# Shaping a helical minibinder against archease

The binder covers a surface of the protein archease formed by one helix and a neighboring stretch of strand and loop. The helix mixes acidic side chains with exposed phenylalanines, offering both charged and nonpolar partners to this 70-residue minibinder.

Target sequence: MAREEETRYRYIEHPSDVGFEAYGTTLEELFANAAFAMYSFMTDVVEIETTETKEITVNAEDLYSLMFDWLDELLFLFESESLVIKEFDITVDESQFSISGKCRGGRFDPAKHESGIIVKAVTYNMMEIKKNEVWHARVVLDV

Starting binder: MTEEEKRRIEIAKELLYSARQAYKLAQRHPEAKEEAEEILEGVKKGMEALEPIAEEPGLIFLLQNLRNLL

A model of the two together, with the target as the first chain:
């Protein structure tokens, strides 16, 4: 992206939203699969070598904000450190609405790895988290 | 990596974090949308100061992601 910030007018962003539905027999699986779904819009996760361990802790006030903050933290790590998490050794505490664990992943390199869409933000729009036979989560991403 | 480059990366991480917190604020508290926009304007100014002097690939990547947010 070039340095064209000095323009005589500004585009009004009209994002085309993307979203996913993720599943899990446990909340741990659900949150890991949601992360995988989000990353899969952004790059071919399979291409990323697992070379690093990252300790991740997220605390929230309810299950919906926990999903939001979880994905937001992963997006921040991608943007700030090029980190893509592939292995999730996490514990989700439903009573405290917290996630903690040792996760493993690797560095995204735009010269080497597939670049997908740019995810601007996780949203609460149309978010749904429920358990029938398994946990189900629907998340819409602003792109 | 020099001390100066490390400092620039830390500043850029703080700018990115602030931008993400501003978006989160606006989503959770629509009444604070003007406050969030003021934060993002300040973040944009910080980003624009760093972009022309960024040489480290990680910093360049981070700043590109930050620009996409703004």
């Amino acid at each position: 992206m070039a340095r064209e910030e000095e323009t005589r007018y500004r585009y009004i962003e009209h994002p085309s939203d993307v979203g996913f539905e993720a599943y899990g027999t446990t909340l741990e699986e659900l949150f890991a699969n949601a992360a995988f779904a989000m990353y899969s819009f952004m790059t071919d996760v399979v291409e990323i070598e697992t070379t690093e361990t990252k300790e991740i802790t997220v605390n929230a006030e309810d299950l919906y904000s926990l999903m939001f903050d979880w994905l937001d933290e992963l997006l921040f790590l991608f943007e700030s450190e090029s980190l893509v998490i592939k292995e999730f050794d996490i514990t989700v505490d439903e009573s405290q609405f917290s996630i903690s664990g040792k996760c493993r992943g690797g560095r995204f390199d735009p010269a080497k790895h597939e670049s997908g869409i740019i995810v601007k933000a996780v949203t609460y729009n149309m978010m749904e988290i429920k358990k029938n036979e398994v946990w189900h989560a629907r998340v819409v991403l602003d792109v | 990596m020099t001390e100066e480059e490390k400092r620039r990366i830390e500043i850029a991480k703080e700018l990115l974090y602030s931008a993400r917190q501003a978006y989160k604020l606006a989503q959770r508290h629509p009444e604070a949308k003007e406050e969030a926009e003021e934060i993002l304007e300040g973040v944009k100014k910080g980003m624009e100061a760093l972009e022309p002097i960024a040489e480290e690939p990680g910093l360049i990547f981070l700043l590109q992601n930050l620009r996409n947010l703004l």

All structures and outcomes here are computed, and none has experimental confirmation.

At the start, binder helix 1 lies along the target helix from Phe68 to Glu81, while binder helix 3 meets the region around target Ser80 and Ile118. Each trial makes substitutions in the reference, the best binder so far, and is compared with it. Substitutions carry forward only when a variant becomes the new reference.

## Trial 1: Arg20→Asn/Leu62→Gln

Binder Arg20, in helix 1, forms salt bridges with target Asp72 and Glu79, rests against Leu75 and Phe76, and hydrogen-bonds to the Lys120 backbone. Binder Leu62, in helix 3, touches target Ser80. The prediction is a large regression from the reference, with no reliable placement of the binder. Asparagine, short and neutral, probably cannot span the two acids, although the leucine's loss may also count.

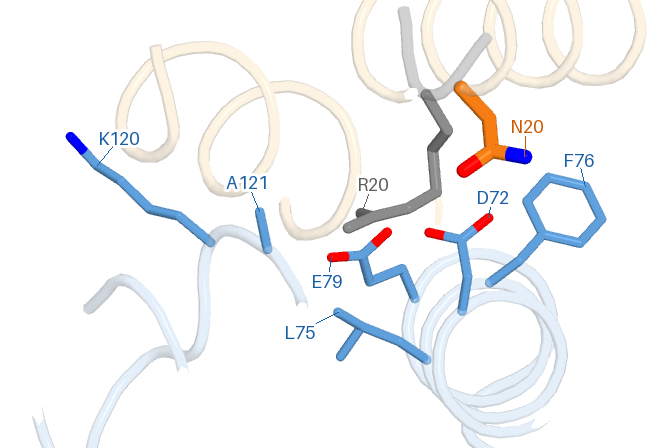
Arg20→Asn overlaid on the reference pose, with the old side chain gray, the new one orange, and target residues including Asp72 and Glu79 blue. In every panel, a dashed line is a polar contact in that particular model; the discussion ignores those that don't recur across predictions.

## Trial 2: Arg20→Gly/Glu48→Arg

The bridging Arg20 loses its side chain, while Glu48, away from the interface in binder helix 2, reverses charge. The binder is now predicted to bind far less readily, and its position is uncertain. An arginine added elsewhere apparently cannot replace one positioned between the target's acids.

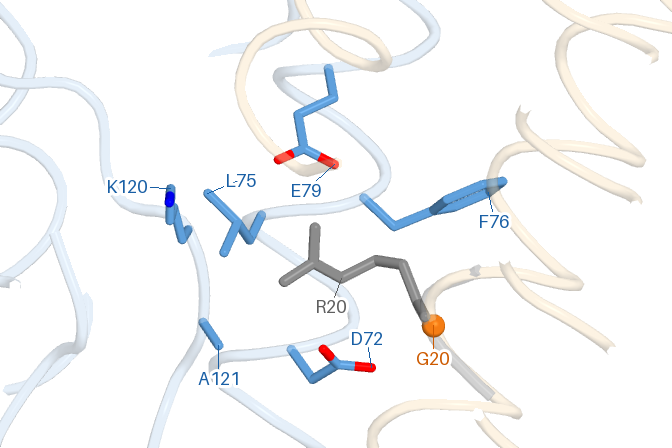
Arg20→Gly overlaid on the reference pose, near target Asp72, Phe76 and Glu79.

## Trial 3: Arg20→Tyr/Asn68→Glu

Tyrosine replaces the salt-bridging Arg20, and binder Asn68, which touches target Ile118, becomes acidic. With this pair, the modelled complex seems much more loosely bound and has no dependable arrangement. Aromatic bulk is probably a poor substitute for positive charge, and an extra carboxylate may also be unwelcome on this acidic surface.

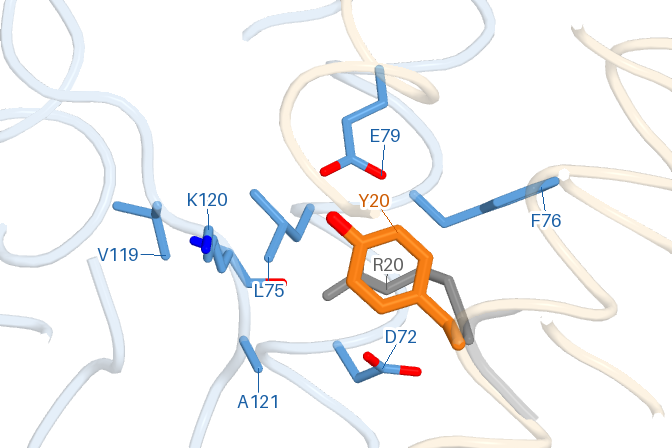
Arg20→Tyr overlaid on the reference pose, near target Asp72, Leu75, Phe76 and Glu79.

## Trial 4: Leu16→Ile/Ile53→Val

Binder Leu16 lies against target Phe76, Glu79 and Ser80; Ile53, in binder helix 2, has no lasting target contact. Per the model, the pair probably boosts affinity, and it enters the reference. Ile16 keeps the first two partners. Elsewhere, binder Leu69 gains target Glu79, and binder Phe61 leaves target Phe78, Glu79 and Ser82 for Pro110. The altered side-chain shapes may reseat the helices, but neither substitution can be credited alone.

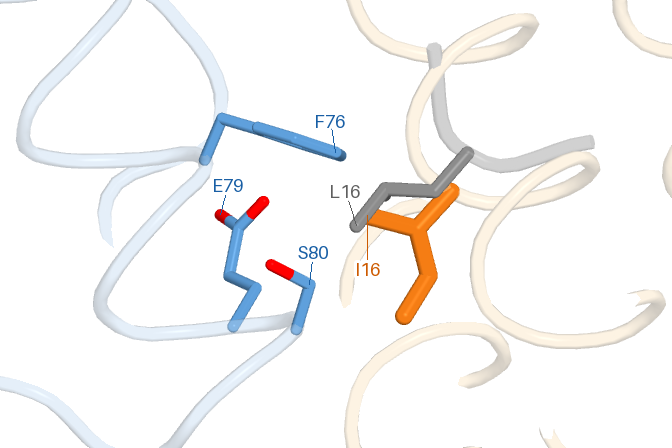
Leu16→Ile beside target Phe76, Glu79 and Ser80.

## Trial 5: Lys13→Thr/Leu62→Phe

Binder Lys13 and Leu62 both touch target Ser80. For this binder, the pair is predicted to hinder binding severely, leaving no trustworthy pose. Phenylalanine may crowd the end of the target helix, while threonine removes a positive charge near target Glu81.

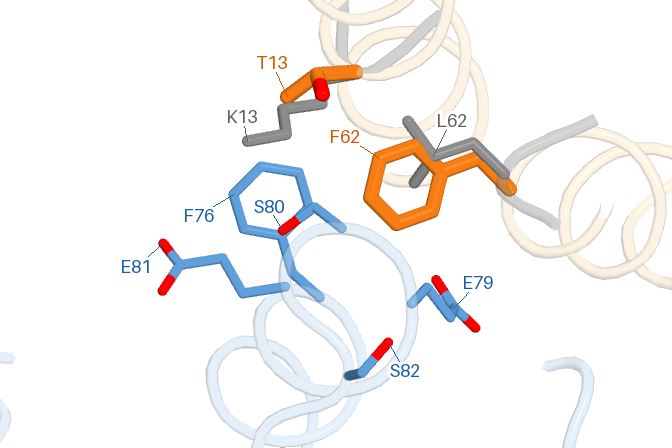
Lys13→Thr/Leu62→Phe around target Glu79, Ser80 and Glu81.

## Trial 6: Ile11→Glu/Phe61→Ile

Binder Ile11 makes no regular target contact, whereas Phe61, in helix 3, leans on target Phe108 and Pro110. These substitutions are expected to raise affinity, and both carry forward. Ile61 only grazes target Ser82, so the contacts do not explain the gain. A smaller side chain may fit this edge more easily, or Glu11 may favor the binder's own fold.

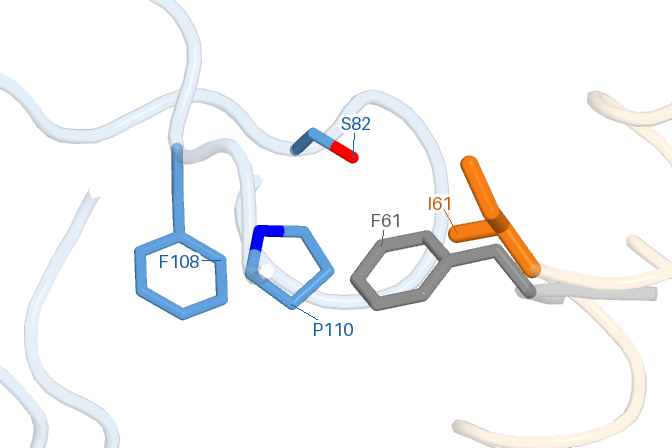
Phe61→Ile with target Ser82, Phe108 and Pro110.

## Trial 7: Ser18→Ile/Arg28→Lys

Binder Ser18 is outside the interface. Arg28, at the end of helix 1, pairs with target Asp69, touches Phe68 and Tyr124, and hydrogen-bonds to the latter. The prediction shows essentially no change from the reference, which stays. Lys28 loses only the hydrogen bond, suggesting that a long, positive side chain suffices.

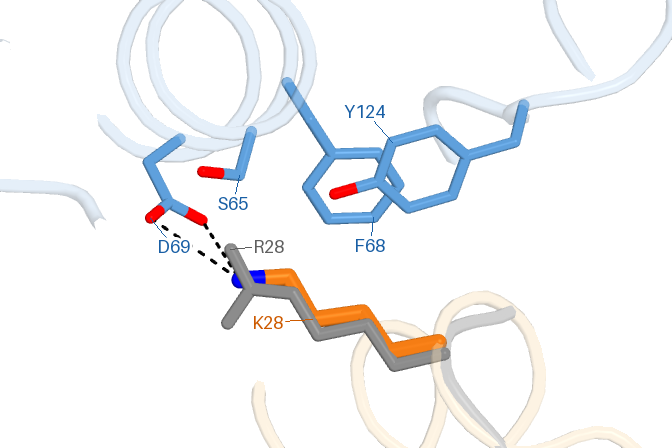
Arg28→Lys beside target Phe68, Asp69 and Tyr124.

## Trial 8: Tyr17→Arg/Tyr23→Lys

In binder helix 1, Tyr17 covers target Phe76, and Tyr23 lies over target Lys120 and Ala121. The modelled binder now binds less readily. Arg17 still reaches Phe76 and adds a salt bridge to target Glu73, but Lys23 scarcely meets the tyrosine's former partners. The new charge pair probably fails to repay the lost aromatic packing.

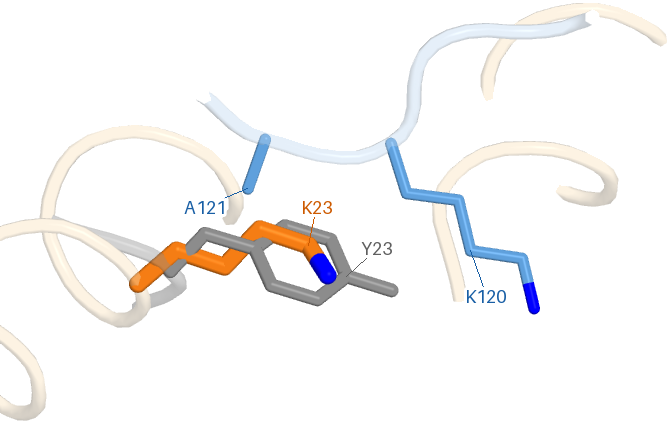
Tyr23→Lys beside target Lys120 and Ala121.

## Trial 9: Arg20→Glu/Lys24→Tyr

Binder Arg20 bridges target Asp72 and Glu79; one turn along, Lys24 pairs with target Asp69 and touches Phe68. With both replaced, the computed complex seems far looser, and its geometry is unresolved. The likely cause is electrostatic, since two positive charges vanish and a carboxylate would face the target's acids.

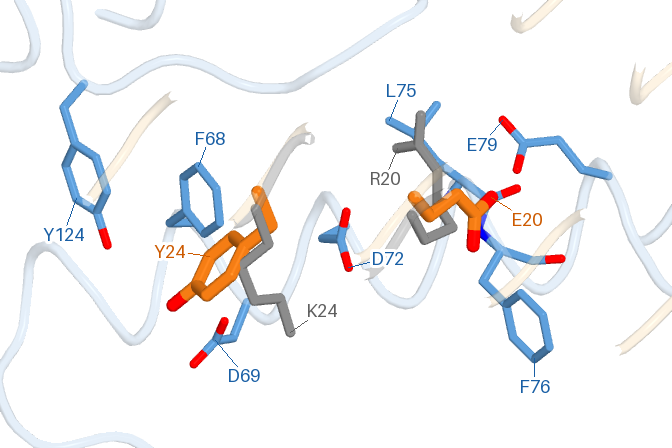
Arg20→Glu/Lys24→Tyr overlaid on the reference pose, near target Phe68, Asp69, Asp72 and Glu79.

## Trial 10: Arg20→His/Leu62→Ser

Binder Arg20 links the target's acids to its Lys120 backbone, and binder Leu62 meets target Ser80. Per the model, this pair probably lowers affinity sharply. His20 hydrogen-bonds to target Asp72 and Glu79 and still touches Leu75 and Phe76, but the salt bridges and backbone bond disappear. Ser62 has no lasting partner. Reaching the same acids may be insufficient without arginine's charge, though the two losses cannot be separated.

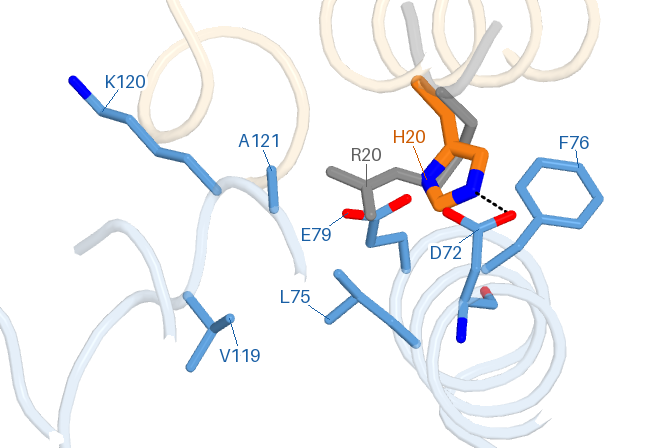
Arg20→His among target Asp72, Leu75, Phe76, Glu79 and Lys120.

## Trial 11: Lys24→Pro/Arg28→Met

Binder Lys24 and Arg28 each contact target Phe68 and form a salt bridge with Asp69. Replacing them greatly hinders predicted binding, and no credible pose emerges. Neither new residue can pair with the acid, and proline probably distorts helix 1 as well.

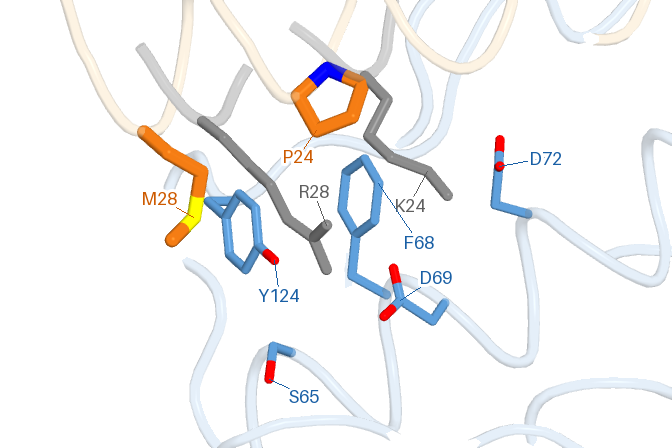
Lys24→Pro/Arg28→Met near target Phe68, Asp69 and Tyr124.

## Trial 12: Ile61→Phe/Asn68→Gln

Binder Ile61 brushes target Ser82, and binder Asn68 rests on target Ile118. The substitutions are expected to lower affinity. Phe61 regains target Phe108 and Pro110, and Gln68 keeps Ile118, but binder Asn65 no longer packs against target Glu79. Together with trial 6, this suggests that isoleucine suits position 61 better, although neither trial isolates it.

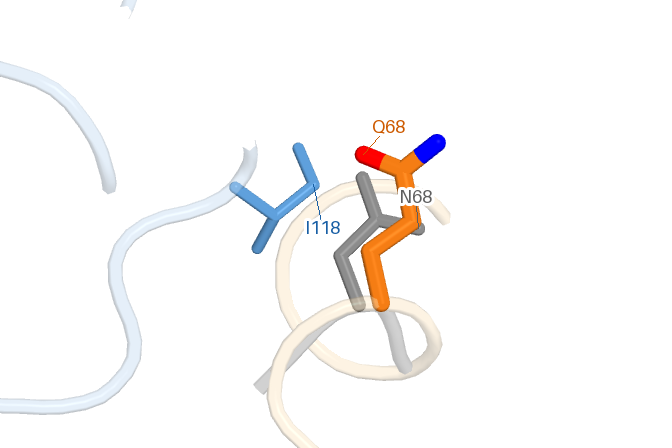
Asn68→Gln beside target Ile118.

## Trial 13: Ile16→Arg/Arg20→Gln

Binder Ile16 and Arg20 share target Phe76 and Glu79 as partners. The computed result is a steep regression from the reference, with the binder's placement in doubt. Moving arginine one helical turn probably sacrifices a nonpolar contact without recreating the original salt bridges.

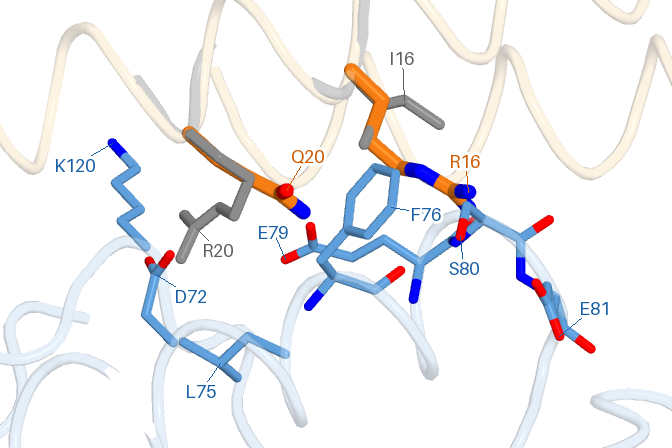
Ile16→Arg/Arg20→Gln overlaid on the reference pose, near target Asp72, Phe76 and Glu79.

## Trial 14: Lys13→Met/Leu62→Glu

Binder Lys13 and Leu62 reach target Ser80 from different helices. Once they are replaced, the binder is predicted to bind much less readily and cannot be placed reliably. Removing a positive charge and adding a negative one near target Glu79 and Glu81 plausibly causes repulsion.

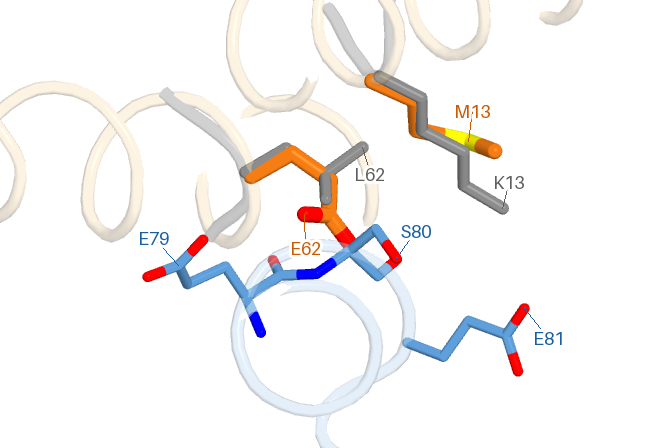
Lys13→Met/Leu62→Glu overlaid on the reference pose, near target Glu79, Ser80 and Glu81.

## Trial 15: Arg28→Lys/His29→Asn

Binder Arg28 engages target Phe68, Asp69 and Tyr124, while the adjoining loop residue His29 has no regular target partner. With this pair, the modelled complex seems about as tightly bound, and the reference stands. Lys28 retains all three partners, so the missing hydrogen bond to Tyr124 again appears dispensable.

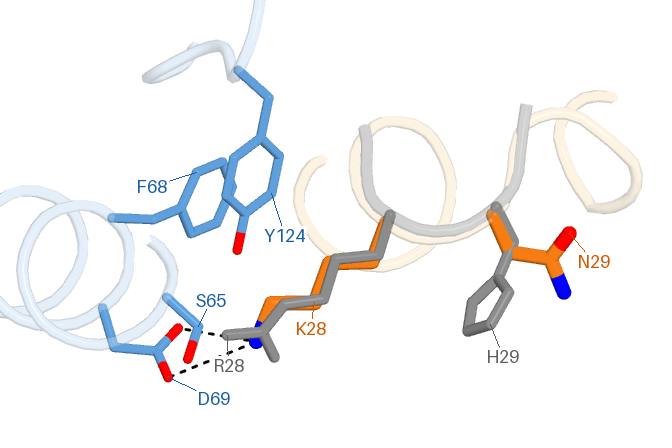
Arg28→Lys/His29→Asn with target Phe68, Asp69 and Tyr124.

## Trial 16: Arg28→Lys/Glu56→Asn

Binder Arg28, a partner of target Asp69, now changes alongside Glu56, a binder loop residue outside the interface. Per the model, the pair probably does not alter affinity appreciably, and it is not retained. Lys28 again preserves the salt bridge. Three similar outcomes suggest that either basic residue serves here.

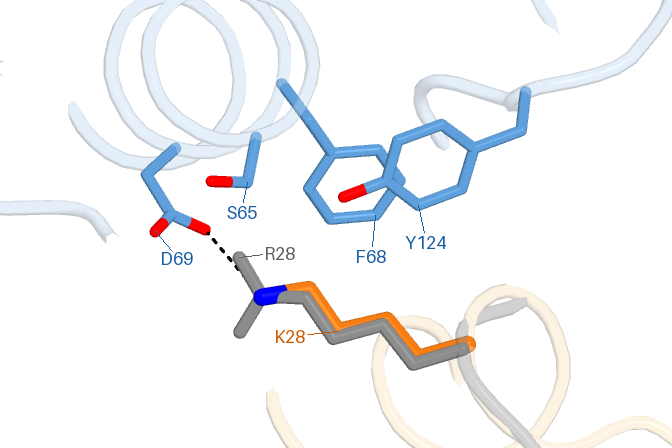
Arg28→Lys near target Ser65, Phe68, Asp69 and Tyr124.

## Trial 17: Tyr17→Ile/Gln27→Leu

Binder Tyr17 lies against target Phe76. Binder Gln27 touches target Phe68 and Thr123 and hydrogen-bonds to the Tyr124 backbone. For this binder, the pair strongly hinders predicted binding, and no clear pose results. Leucine cannot supply that hydrogen bond, and isoleucine may cover Phe76 less well than a ring; either could be responsible.

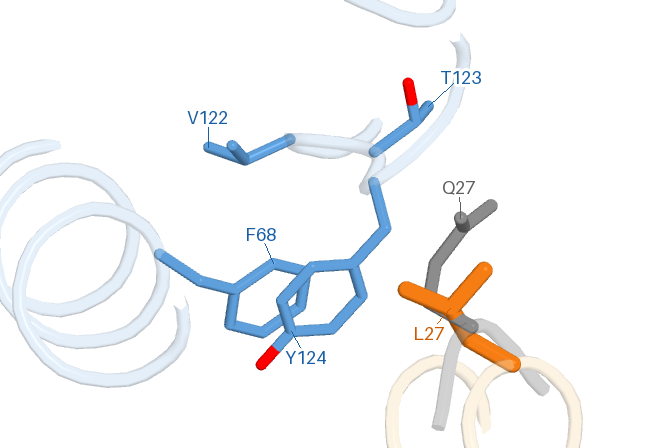
Gln27→Leu beside target Phe68, Thr123 and Tyr124.

## Trial 18: Ile16→Leu/Gly58→Gln

Binder Ile16 contacts target Phe76 and Glu79, while Gly58, in binder helix 3, has no consistent target contact. The pair is expected to lower affinity substantially. Leu16 touches target Glu79 and Ser80 but misses Phe76. Because leucine did reach Phe76 in the starting design, the bulk of Gln58 may be disturbing how the helices sit.

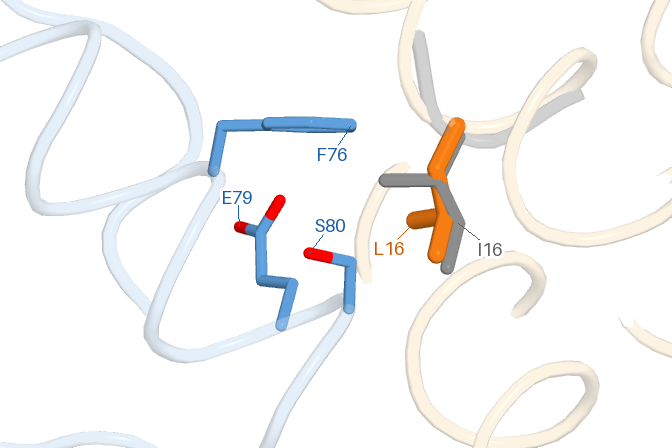
Ile16→Leu beside target Phe76, Glu79 and Ser80.

## Trial 19: Ala19→Val/Glu55→Lys

Neither Ala19, in binder helix 1, nor Glu55, in a binder loop, contacts the target steadily. The prediction is an improvement on the reference, and both substitutions are kept. The new residues also stay off the target, while binder Ile16 gains target Ser80 and binder Asn65 loses its packing against target Glu79. These shifts do not clearly explain the gain; firmer internal packing or a less negative binder might.

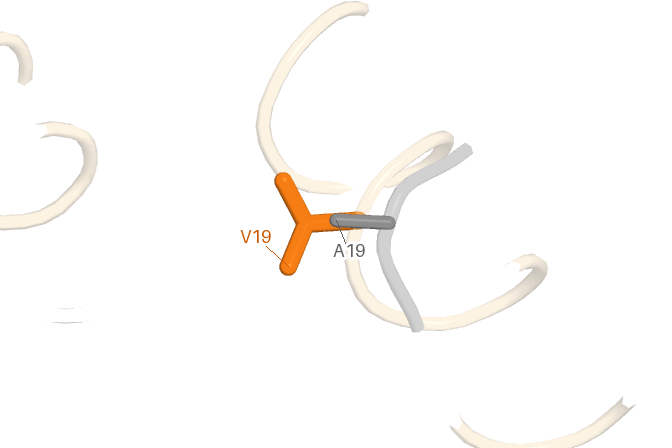
Ala19→Val, with no target residue close enough to be drawn.

## The final design

The best design comes from trial 19 and carries Ile11→Glu/Leu16→Ile/Ala19→Val/Ile53→Val/Glu55→Lys/Phe61→Ile. It is predicted to bind far better than the start, with a confidently modelled interface.

Final binder: MTEEEKRRIEEAKELIYSVRQAYKLAQRHPEAKEEAEEILEGVKKGMEALEPVAKEPGLIILLQNLRNLL

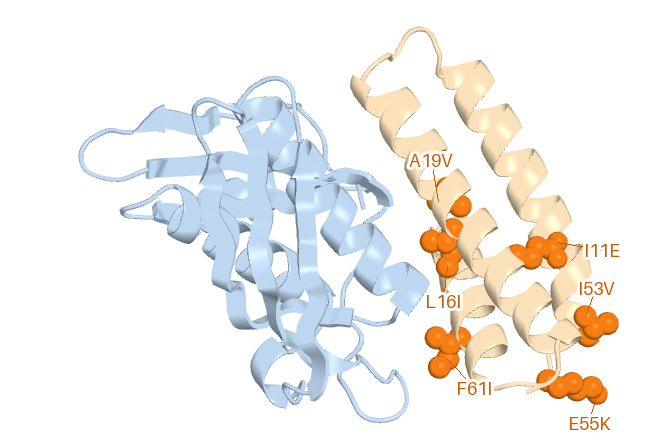
The final complex, with the target pale blue, the binder pale orange, and side chains that differ from the start as orange spheres.

## What archease asks of a binder

The predictions favor a helix that presents positive charges to target Asp69, Asp72 and Glu79. Binder Arg20 appears central: every variant replacing it fares far worse, although each carries a second substitution. Binder Lys24 and either arginine or lysine at position 28 complete the charged row.

Around it, the favored binder places Ile16 and Tyr17 against target Phe76, Tyr23 over target Lys120 and Ala121, and the polar Gln27 beside target Phe68 and Thr123. At the other end of the target helix, it keeps the basic Lys13 and aliphatic Leu62 against target Ser80, with isoleucine rather than phenylalanine at binder position 61.

As far as paired substitutions can show, the predictions disfavor removing or reversing the interface's positive charges, putting proline in helix 1, trading away its contacting tyrosines, or making position 62 polar or aromatic. They favor preserving this core while adjusting the size and branching of nonpolar side chains beside and behind it.